The target was an SCP domain-containing protein from Sauria.

Target sequence: MTLLAAFLVLAAVLQQTTGQVGRDPSGFAALSTDKPDQRKEIVDKHNALRRKVTPTARDMLKMEWNAAAAQNAKKWANKCTLSHSPNSAIPEPGCGENLYMSSAVKSWSQAIQKWYDEGKNFTHGIGPNKPGAVIGHYTQVVWAKSYRIGCAVAYCPQQNYKFYYVCHYCPAGNNEDTMKTPYKSGKSCGVCPKACDNKLCS

Starting antibody Fv: VH: EVQLQQSGTVLARPGASVKMSCEASGYAFMDYEIHWLKKRPGQGLEWIGTISPEFGAASYNQRFKGKAKLTAVTSTSTAYMELSSLTNEDSAVYYCTRFSSRSFNIYQRYYWGQGTTLTVSS VL: DIQMTQTTSSLSASLGDRVTISCRASQDIYKQLTWYQQKPDGTVKLLIYYASNLKSGVPSRFSGSGSGTDYSLTISNLEQEDVANYFCQQNYEYPLTFGGGTKLEIK

Modelled complex:
């Protein structure tokens, strides 16, 4: 097992470094969420951030990859509109959506970290620290009840920012009635003491 | 509280262009798209399109492509709609609304401006 | 485009009555339906989102139901303040489309 796993990891790394073809920009093809390592990076990054929220969360669900959400994110990303989708993604319940665009190739971890960093402008229970502060990506990333995630990235050469990242979060977060408390504060796994996976309810 | 303050009544001649504004307050302008709607007397509402302040990107109902141009200026929290090549059919009340955020979801909140009346006459 | 139809354009009822306003979509919209109240002064207020969820601050005498293509708004125990135009909107797919409205009056 160990030797085979090392070979598979090496082969995957070599495939990524040689996977550019045709007119694809450097490094874009490696971001494809058809690749298991990119799906894992996305899920692991979200769960790491959800584990470290301040104050600690008593009801934070562990996120898992959802193929239907990812397919809908892919269909939307490929339209290259650089705007939010309608609610035609996953019919029940609806899904939330975070968007990121960049002029350069960014890793999924960088894009997700950018969304989370809005939390510096947010105080749990109070909301934005300043009038009009941008916090909506952060609140979706840490939305306790959003536990299924699917993402895609598109190359949009006709746009000023060519790399378009779309994530769908199911069920949707960012209900404005409760957005000041995207999760319930308290002792980690307080609502799920028998189903806790390192601070996340599973 | 969320407020959308629209510019005043416009009188215009056929063939002209007009640009109307929608100034937002009470929320993070960058977090939410602004949608524009048309209401003619005795007619239902029509969706014109949406503008993303975060990206400056607009999407249009096909019926309004080439007629409407949507923009946003984040420093003033103001969305704009320009209507070109005006005809009598462009006479209507136009609303800006705040529909979805970058998280288009089942918890959508919709807030409306007071409307801008455009009258196109010869 | 998804056509939204409210076949009743006006409705008269008495104080205390229960009324139901219907909205039909030309295709399945998966409960992505919003109900609005437009008061005579032109003010628009969201009542119900996702077909049946009551917005915070809206009186509990308002309720929504439906799935697929058929949706309803029910107003119980009508009050004078309920005089308004009620219209539905699908927010499932672009272009966003609206019902023609149902004007509610008190006898």
């Amino acid at each position: 097992m160990t030797l085979l796993a090392a070979f598979l990891v090496l082969a995957a790394v070599l495939q990524q470094t040689t996977g550019q073809v045709g007119r694809d920009p450097s490094g874009f093809a490696a971001l494809s969420t058809d690749k298991p390592d990119q799906r894992k990076e996305i899920v692991d990054k979200h769960n790491a951030l959800r584990r470290k929220v301040t104050p600690t969360a008593r009801d934070m669900l562990k996120m898992e990859w959802n193929a239907a959400a990812a397919q809908n994110a892919k269909k939307w990303a490929n339209k290259c509109t650089l705007s939010h989708s309608p609610n035609s993604a996953i019919p029940e319940p609806g899904c939330g959506e975070n968007l990121y665009m960049s002029s350069a190739v960014k890793s999924w971890s960088q894009a997700i970290q950018k969304w989370y960093d809005e939390g510096k402008n947010f105080t749990h229970g109070i909301g934005p620290n300043k009038p009009g502060a941008v916090i909506g990506h952060y609140t979706q990333v840490v939305w306790a009840k959003s536990y299924r995630i699917g993402c895609a990235v598109a190359y949009c050469p006709q746009q000023n920012y060519k790399f378009y990242y779309v994530c769908h979060y199911c069920p949707a977060g960012n209900n404005e009635d409760t957005m000041k408390t995207p999760y319930k504060s308290g002792k980690s796994c307080g609502v799920c003491p028998k189903a806790c996976d390192n601070k996340l309810c599973s | 509280e969320v407020q959308l303050q629209q510019s005043g009544t416009v009188l215009a001649r056929p063939g002209a262009s007009v640009k109307m504004s929608c100034e937002a307050s009470g929320y993070a302008f960058m977090d939410y798209e602004i949608h524009w709607l048309k209401k003619r007397p005795g007619q239902g509402l029509e969706w014109i399109g949406t503008i993303s302040p975060e990206f400056g990107a607009a999407s249009y109902n096909q019926r309004f492509k080439g007629k409407a141009k949507l923009t946003a200026v984040t420093s003033t929290s103001t969305a704009y709609m320009e209507l070109s090549s005006l005809t009598n059919e462009d006479s209507a009340v136009y609303y800006c609304t705040r529909f979805s955020s970058r998280s288009f979801n089942i918890y959508q909140r919709y807030y409306w401006g007071q409307g801008t009346t455009l009258t196109v006459s010869s | 485009d998804i056509q939204m139809t409210q076949t009743t354009s006006s409705l008269s009822a008495s104080l205390g009555d229960r009324v139901t306003i219907s909205c039909r979509a030309s295709q399945d919209i998966y409960k992505q339906l919003t109900w609005y109240q437009q008061k005579p002064d032109g003010t628009v207020k969201l009542l119900i989102y996702y077909a049946s969820n009551l917005k915070s601050g809206v009186p509990s005498r308002f309720s929504g139901s439906g799935s697929g293509t058929d949706y309803s708004l029910t107003i119980s125990n009508l009050e004078q303040e309920d005089v308004a135009n009620y219209f539905c909107q699908q927010n499932y797919e672009y272009p966003l489309t609206f019902g023609g409205g149902t004007k509610l009056e008190i006898k």

All structures and outcomes were computed, and nothing was measured in a lab.

## Mutant 1

The changes were I to M at position H:106 and Y to F at position L:30 (H: and L: mark the sequentially numbered heavy and light chains; target residues have no prefix). H:I106 grazed N87, P93 and G94, and L:Y30 rested on P91. The mutant scored level with the starting design, which remained the baseline. Methionine brushed G94 and phenylalanine kept P91, suggesting the tyrosine hydroxyl was dispensable.

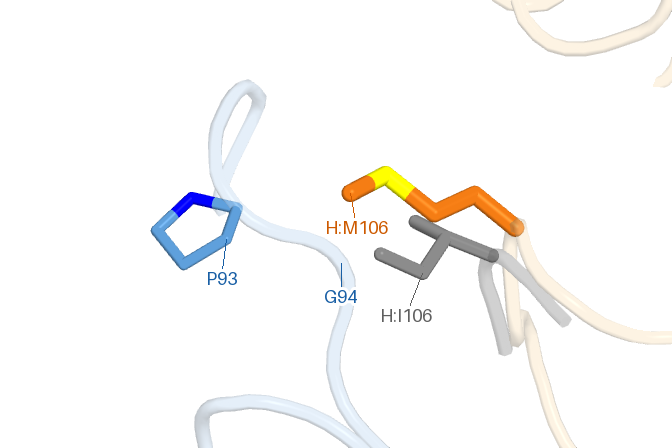
I to M at position H:106 near P93 and G94, with the old side chain gray, the new one orange and target residues blue. Dashes in these pictures mark polar contacts in a single prediction; a bond that most other predictions lack is treated as absent in the text.

## Mutant 2

E to W at position H:33 came with K to R at position L:31. H:E33 lay against S83 and H84, hydrogen-bonding to the H84 backbone, while L:K31 skimmed E92. The pair was predicted to be damaging. Tryptophan kept the packing but lost the bond, and arginine found no steady partner. A bulky ring may fit poorly against this backbone.

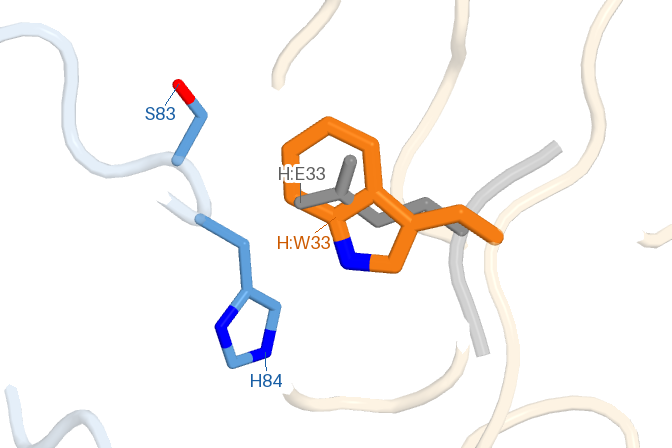
E to W at position H:33, beside S83 and H84.

## Mutant 3

This mutant combined I to F at position H:106, a marginal contact, with Y to D at position L:94. L:Y94 covered W76, S85 and P86 and hydrogen-bonded to the H84 backbone. Predicted binding weakened. Phenylalanine reached A172, but aspartate held none of the tyrosine's contacts, and links to S83 and D177 disappeared elsewhere. Losing the ring against W76 and P86 was a likely cost.

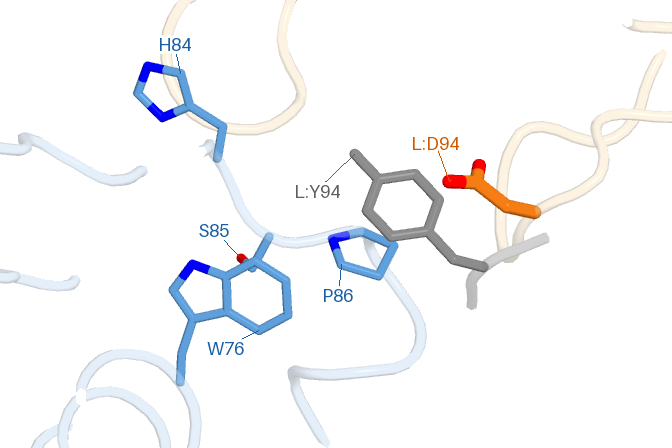
Y to D at position L:94, with W76, H84, S85 and P86.

## Mutant 4

Y to F at positions H:32 and L:50 accompanied F to W at position H:104. H:Y32 hydrogen-bonded to E176, L:Y50 to E92 and the P91 backbone, and H:F104 lay along S85, P86 and N87. The set was predicted to be tolerated, without improvement. Those bonds vanished, L:F50 met P93, and tryptophan settled on G136, N174 and M179. Either the bonds mattered little or the new packing compensated.

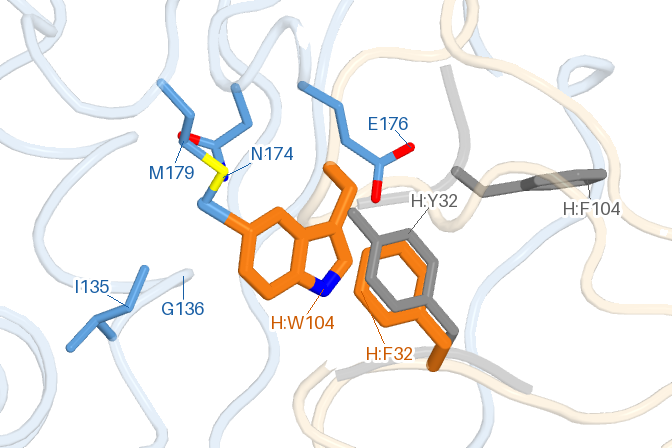
F to W at position H:104 and Y to F at position H:32 near G136, N174, E176 and M179, with the old binder overlaid on the new pose.

## Mutant 5

E to Y at position H:54 was paired with N to H at position L:91. H:E54 only grazed L99 and H137, and L:N91 shared a backbone hydrogen bond with N87. The mutant was predicted to bind more tightly and became the baseline. Tyrosine packed against V134 and H137, and H:R102 gained a hydrogen bond to H84, while histidine touched P86 and N87 lightly. The ring probably covered this partly nonpolar patch better than glutamate, though neither change was tested alone.

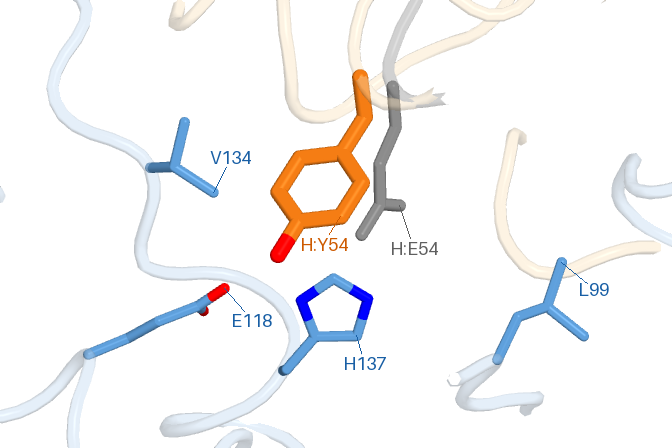
E to Y at position H:54, among L99, E118, V134 and H137.

## Mutant 6

The changes were A to T at position H:57, Q to R at position H:108 and R to I at position H:109. H:A57 touched L82, H:Q108 had no steady partner, and H:R109 formed a salt bridge with D177. The mutant scored below the baseline. Threonine added a hydrogen bond to the L82 backbone, but neither of the other new residues engaged the target. The lost bridge and rearranged contacts at H:R102 and H:Y107 may have outweighed that gain.

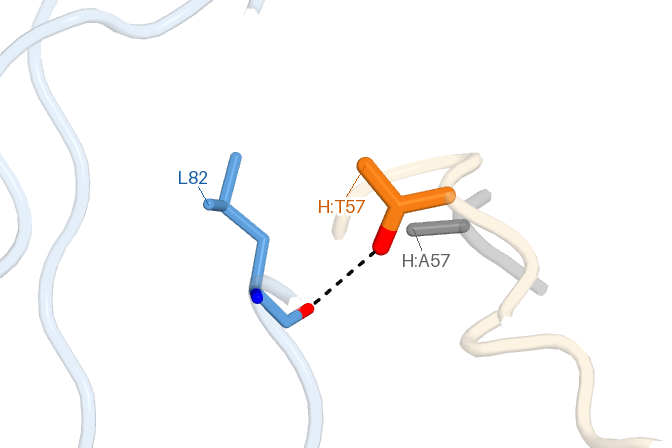
A to T at position H:57, next to L82.

## Mutant 7

Y to N at position H:54 joined F to I at position H:55 and S to E at position H:59. H:Y54 contacted V134 and H137, H:F55 contacted L99 and M101, and H:S59 hydrogen-bonded to S83. Together the changes were predicted to destabilize the complex severely. Asparagine lost contact, isoleucine met L82 and M101, and glutamate lay against T81. Stripping two neighboring rings from a largely hydrophobic surface was the likely problem.

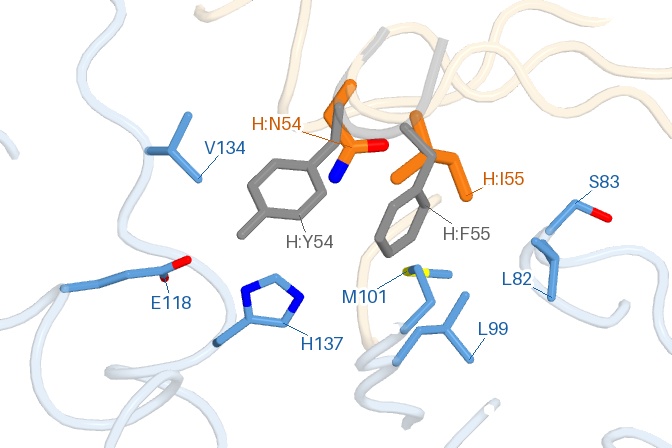
F to I at position H:55 and Y to N at position H:54, with L82, L99, M101, V134 and H137.

## Mutant 8

This mutant carried A to S at position H:28, E to D at position H:33 and N to K at position L:53. H:A28 sat on G132, H:E33 engaged S83 and H84, and L:N53 had no steady contact. The combination was predicted to be advantageous and became the baseline. Serine added a hydrogen bond to the A133 backbone, aspartate kept the H84 backbone bond, and H:F55 picked up L82; lysine stayed unengaged. The extra bond and shorter acid may both have helped.

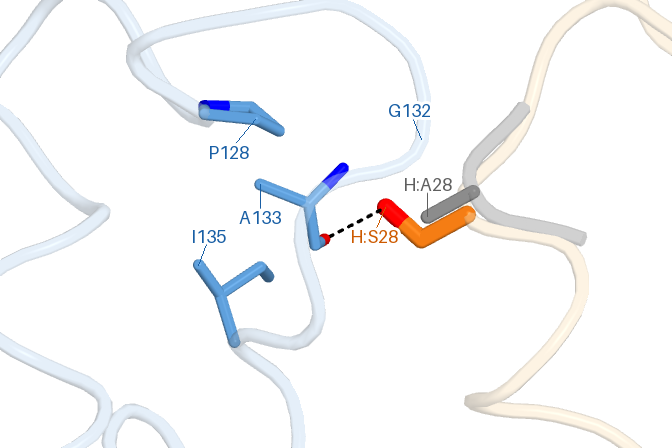
A to S at position H:28, near P128, G132, A133 and I135.

## Mutant 9

The changes were D to E at position H:31, F to K at position H:55 and F to L at position H:104. H:D31 touched V134 and hydrogen-bonded to the I135 and G136 backbones, close to the like-charged E118. H:F55 covered L82, L99, Y100 and M101, while H:F104 skimmed S88, G94 and C95. By the model, this mutant was less likely to bind. Glutamate kept the bonds and leucine met P86 and N87, but lysine retained only M101. Its charge probably suited that hydrophobic patch poorly.

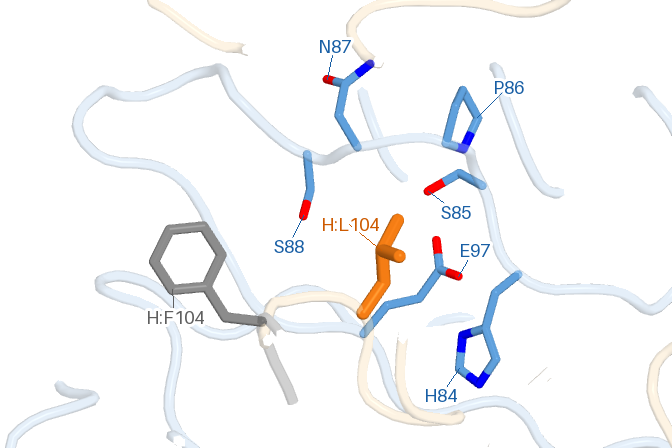
F to L at position H:104 near P86, N87 and S88, with the old binder overlaid on the new pose.

## Mutant 10

S to G at position H:100 came with Q to Y at position L:32 and Y to E at position L:94. H:S100 lacked steady contacts, L:Q32 touched N87, and L:Y94 engaged W76, P86 and H84. The result scored below the baseline. L:Y32 gained a hydrogen bond to the A89 backbone, while glutamate kept W76 and P86 but lost the H84 bond. As in mutant 3, an acid seemed a poor substitute for L:Y94, although glycine may also have loosened its loop.

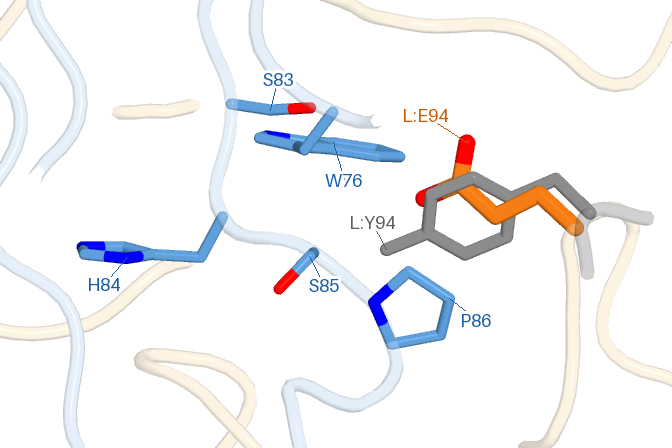
Y to E at position L:94, with W76, H84 and P86.

## Mutant 11

This mutant combined S to I at position H:28, D to Y at position H:31 and Q to R at position H:108. H:S28 and H:D31 bonded to the backbone at A133, I135 and G136; H:Q108 was unengaged. Predicted binding was much weaker. Isoleucine and tyrosine still touched G132 and V134, respectively, and arginine brushed N175, but those hydrogen bonds were gone. Packing alone apparently could not replace them.

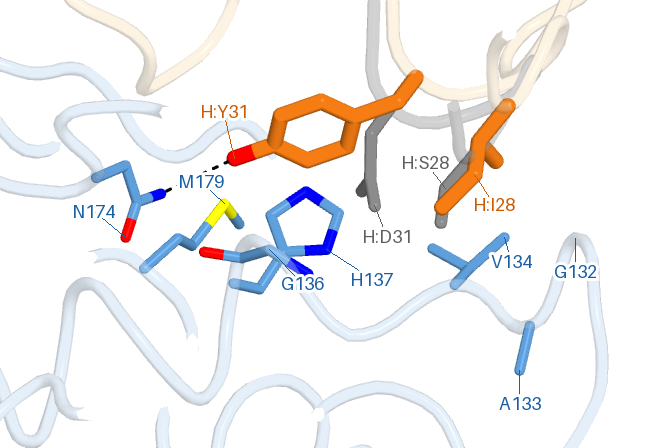
D to Y at position H:31 and S to I at position H:28, along G132, A133, V134 and G136.

## Mutant 12

The changes were D to W at position H:31, Y to I at position H:32 and S to V at position H:52. H:D31 held the I135 and G136 backbones, H:Y32 grazed E176 and M179, and H:S52 grazed L82. The set was predicted to be highly damaging. The binder shifted, leaving tryptophan on V134, valine on S83 and isoleucine without a partner. Backbone bonds from H:28, H:31 and H:33 were lost, perhaps because tryptophan was too large for the original fit.

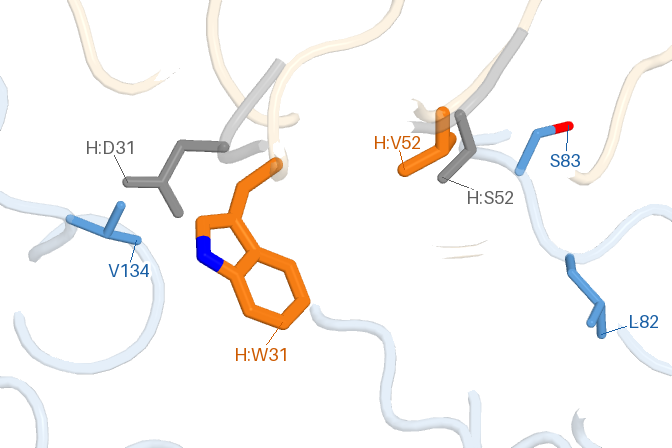
D to W at position H:31 and S to V at position H:52 near L82, S83 and V134, with the old binder overlaid on the new pose.

## Mutant 13

S to F at position H:28 accompanied T to I at position H:50 and R to K at position H:109. H:S28 engaged G132 and A133, H:T50 skimmed S83, and H:R109 no longer had a steady partner. The prediction hardly moved, and the baseline stood. Phenylalanine met P128, isoleucine packed against S83, and lysine formed a salt bridge with D177. These gains may have offset the lost A133 bond.

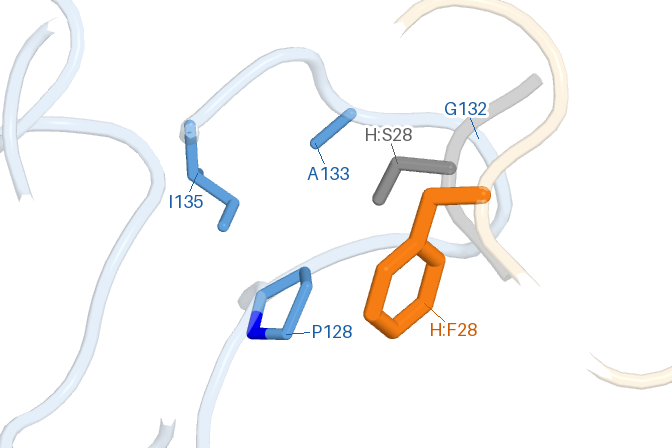
S to F at position H:28, near P128, G132 and A133.

## Mutant 14

M to G at position H:30 was paired with F to L at position H:104. H:M30 rested on V134, and H:F104 made only glancing contacts. The pair was predicted to be neutral and was not kept. Glycine just reached V134, and leucine brushed S85 through S88. Neither original side chain appeared essential.

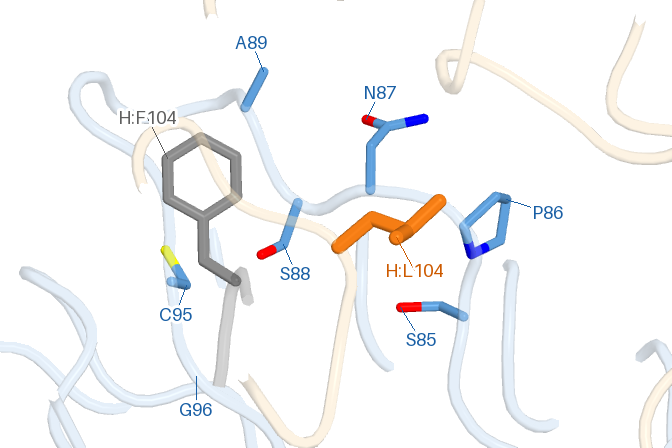
F to L at position H:104, beside S85, P86, N87 and S88.

## Mutant 15

This mutant carried S to A at position H:28, D to Y at position H:33 and Y to L at position L:50. H:S28 and H:D33 bonded to the A133 and H84 backbones, respectively, and L:Y50 grazed A89. It scored far below the baseline. Alanine lost its bond and leucine was unengaged. Tyrosine kept the H84 bond, but the binder shifted and H:D31 let go of I135 and G136. Bulk at H:33 may have displaced the loop, and a new salt bridge from L:K31 to E92 did not compensate.

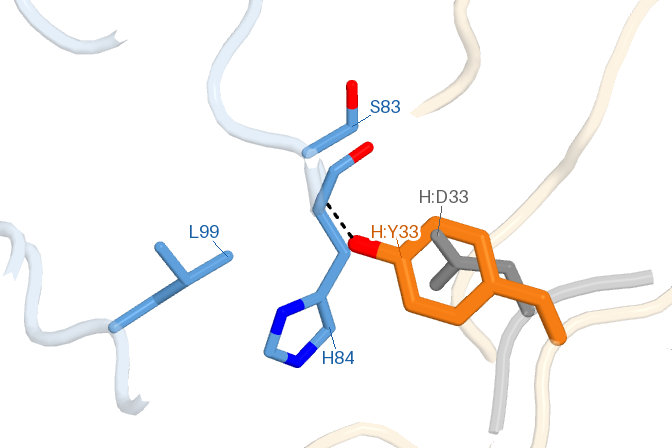
D to Y at position H:33, with S83, H84 and L99.

## Mutant 16

The changes were S to K at position H:28 and D to K at position H:31. Both old residues held the stretch from G132 to G136, with H:D31 near E118. By the model, binding became far less likely. The binder could not be placed reliably, so no contacts explained the result. A positive charge might have complemented E118, but this pair showed no such benefit.

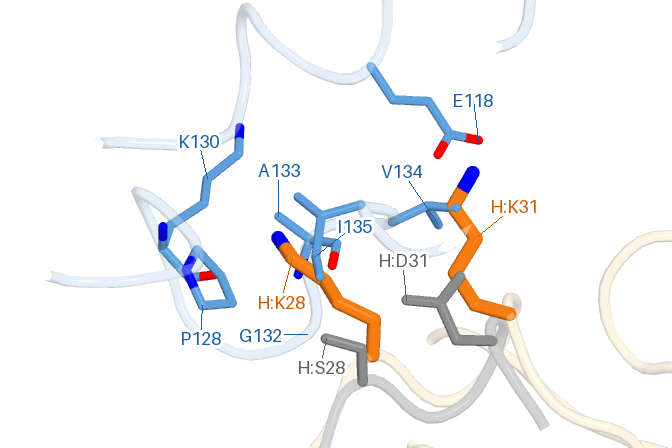
D to K at position H:31 and S to K at position H:28 near E118, G132, A133 and V134, with the mutant overlaid on the baseline pose.

## The final design and what the predictions favored

The best design was mutant 8, which scored far above the start and had a confidently predicted interface. It carried H:Y54 and L:H91 from mutant 5, plus H:S28, H:D33 and L:K53.

Final sequence: VH: EVQLQQSGTVLARPGASVKMSCEASGYSFMDYDIHWLKKRPGQGLEWIGTISPYFGAASYNQRFKGKAKLTAVTSTSTAYMELSSLTNEDSAVYYCTRFSSRSFNIYQRYYWGQGTTLTVSS VL: DIQMTQTTSSLSASLGDRVTISCRASQDIYKQLTWYQQKPDGTVKLLIYYASKLKSGVPSRFSGSGSGTDYSLTISNLEQEDVANYFCQQHYEYPLTFGGGTKLEIK

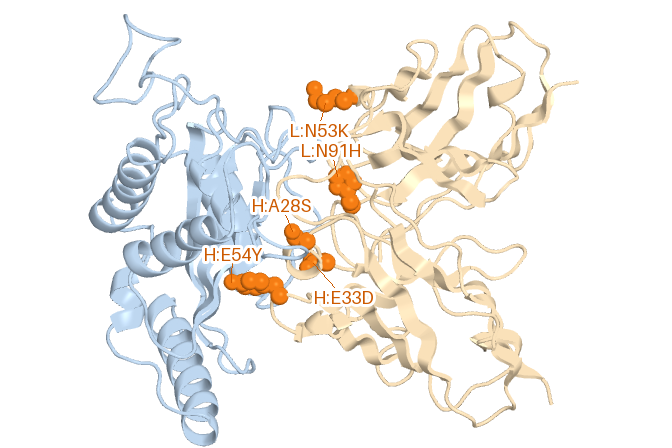
The final complex, with the target pale blue, the binder pale orange and side chains differing from the start as orange spheres.

Because changes always came in groups, preferences at single positions remained inferences. The predictions favored small polar side chains bonding to the target's backbone: H:D31 at I135 and G136, H:D33 at H84 and, less strictly, H:S28 at A133. They also favored aromatic rings, with H:Y54 on V134 and H137, H:F55 on L82, L99, Y100 and M101, and L:Y94 on W76 and P86 while bonding to H84. Two arginines were never varied: H:R98 paired with E176, and H:R102 hydrogen-bonded to H84, N98 and G136.

Positions H:30, H:104 and L:30 appeared more forgiving. The predictions argued against large rings at H:31 or H:33, lysines at H:28 and H:31 together, acids at L:94, and giving up the rings at H:54 and H:55.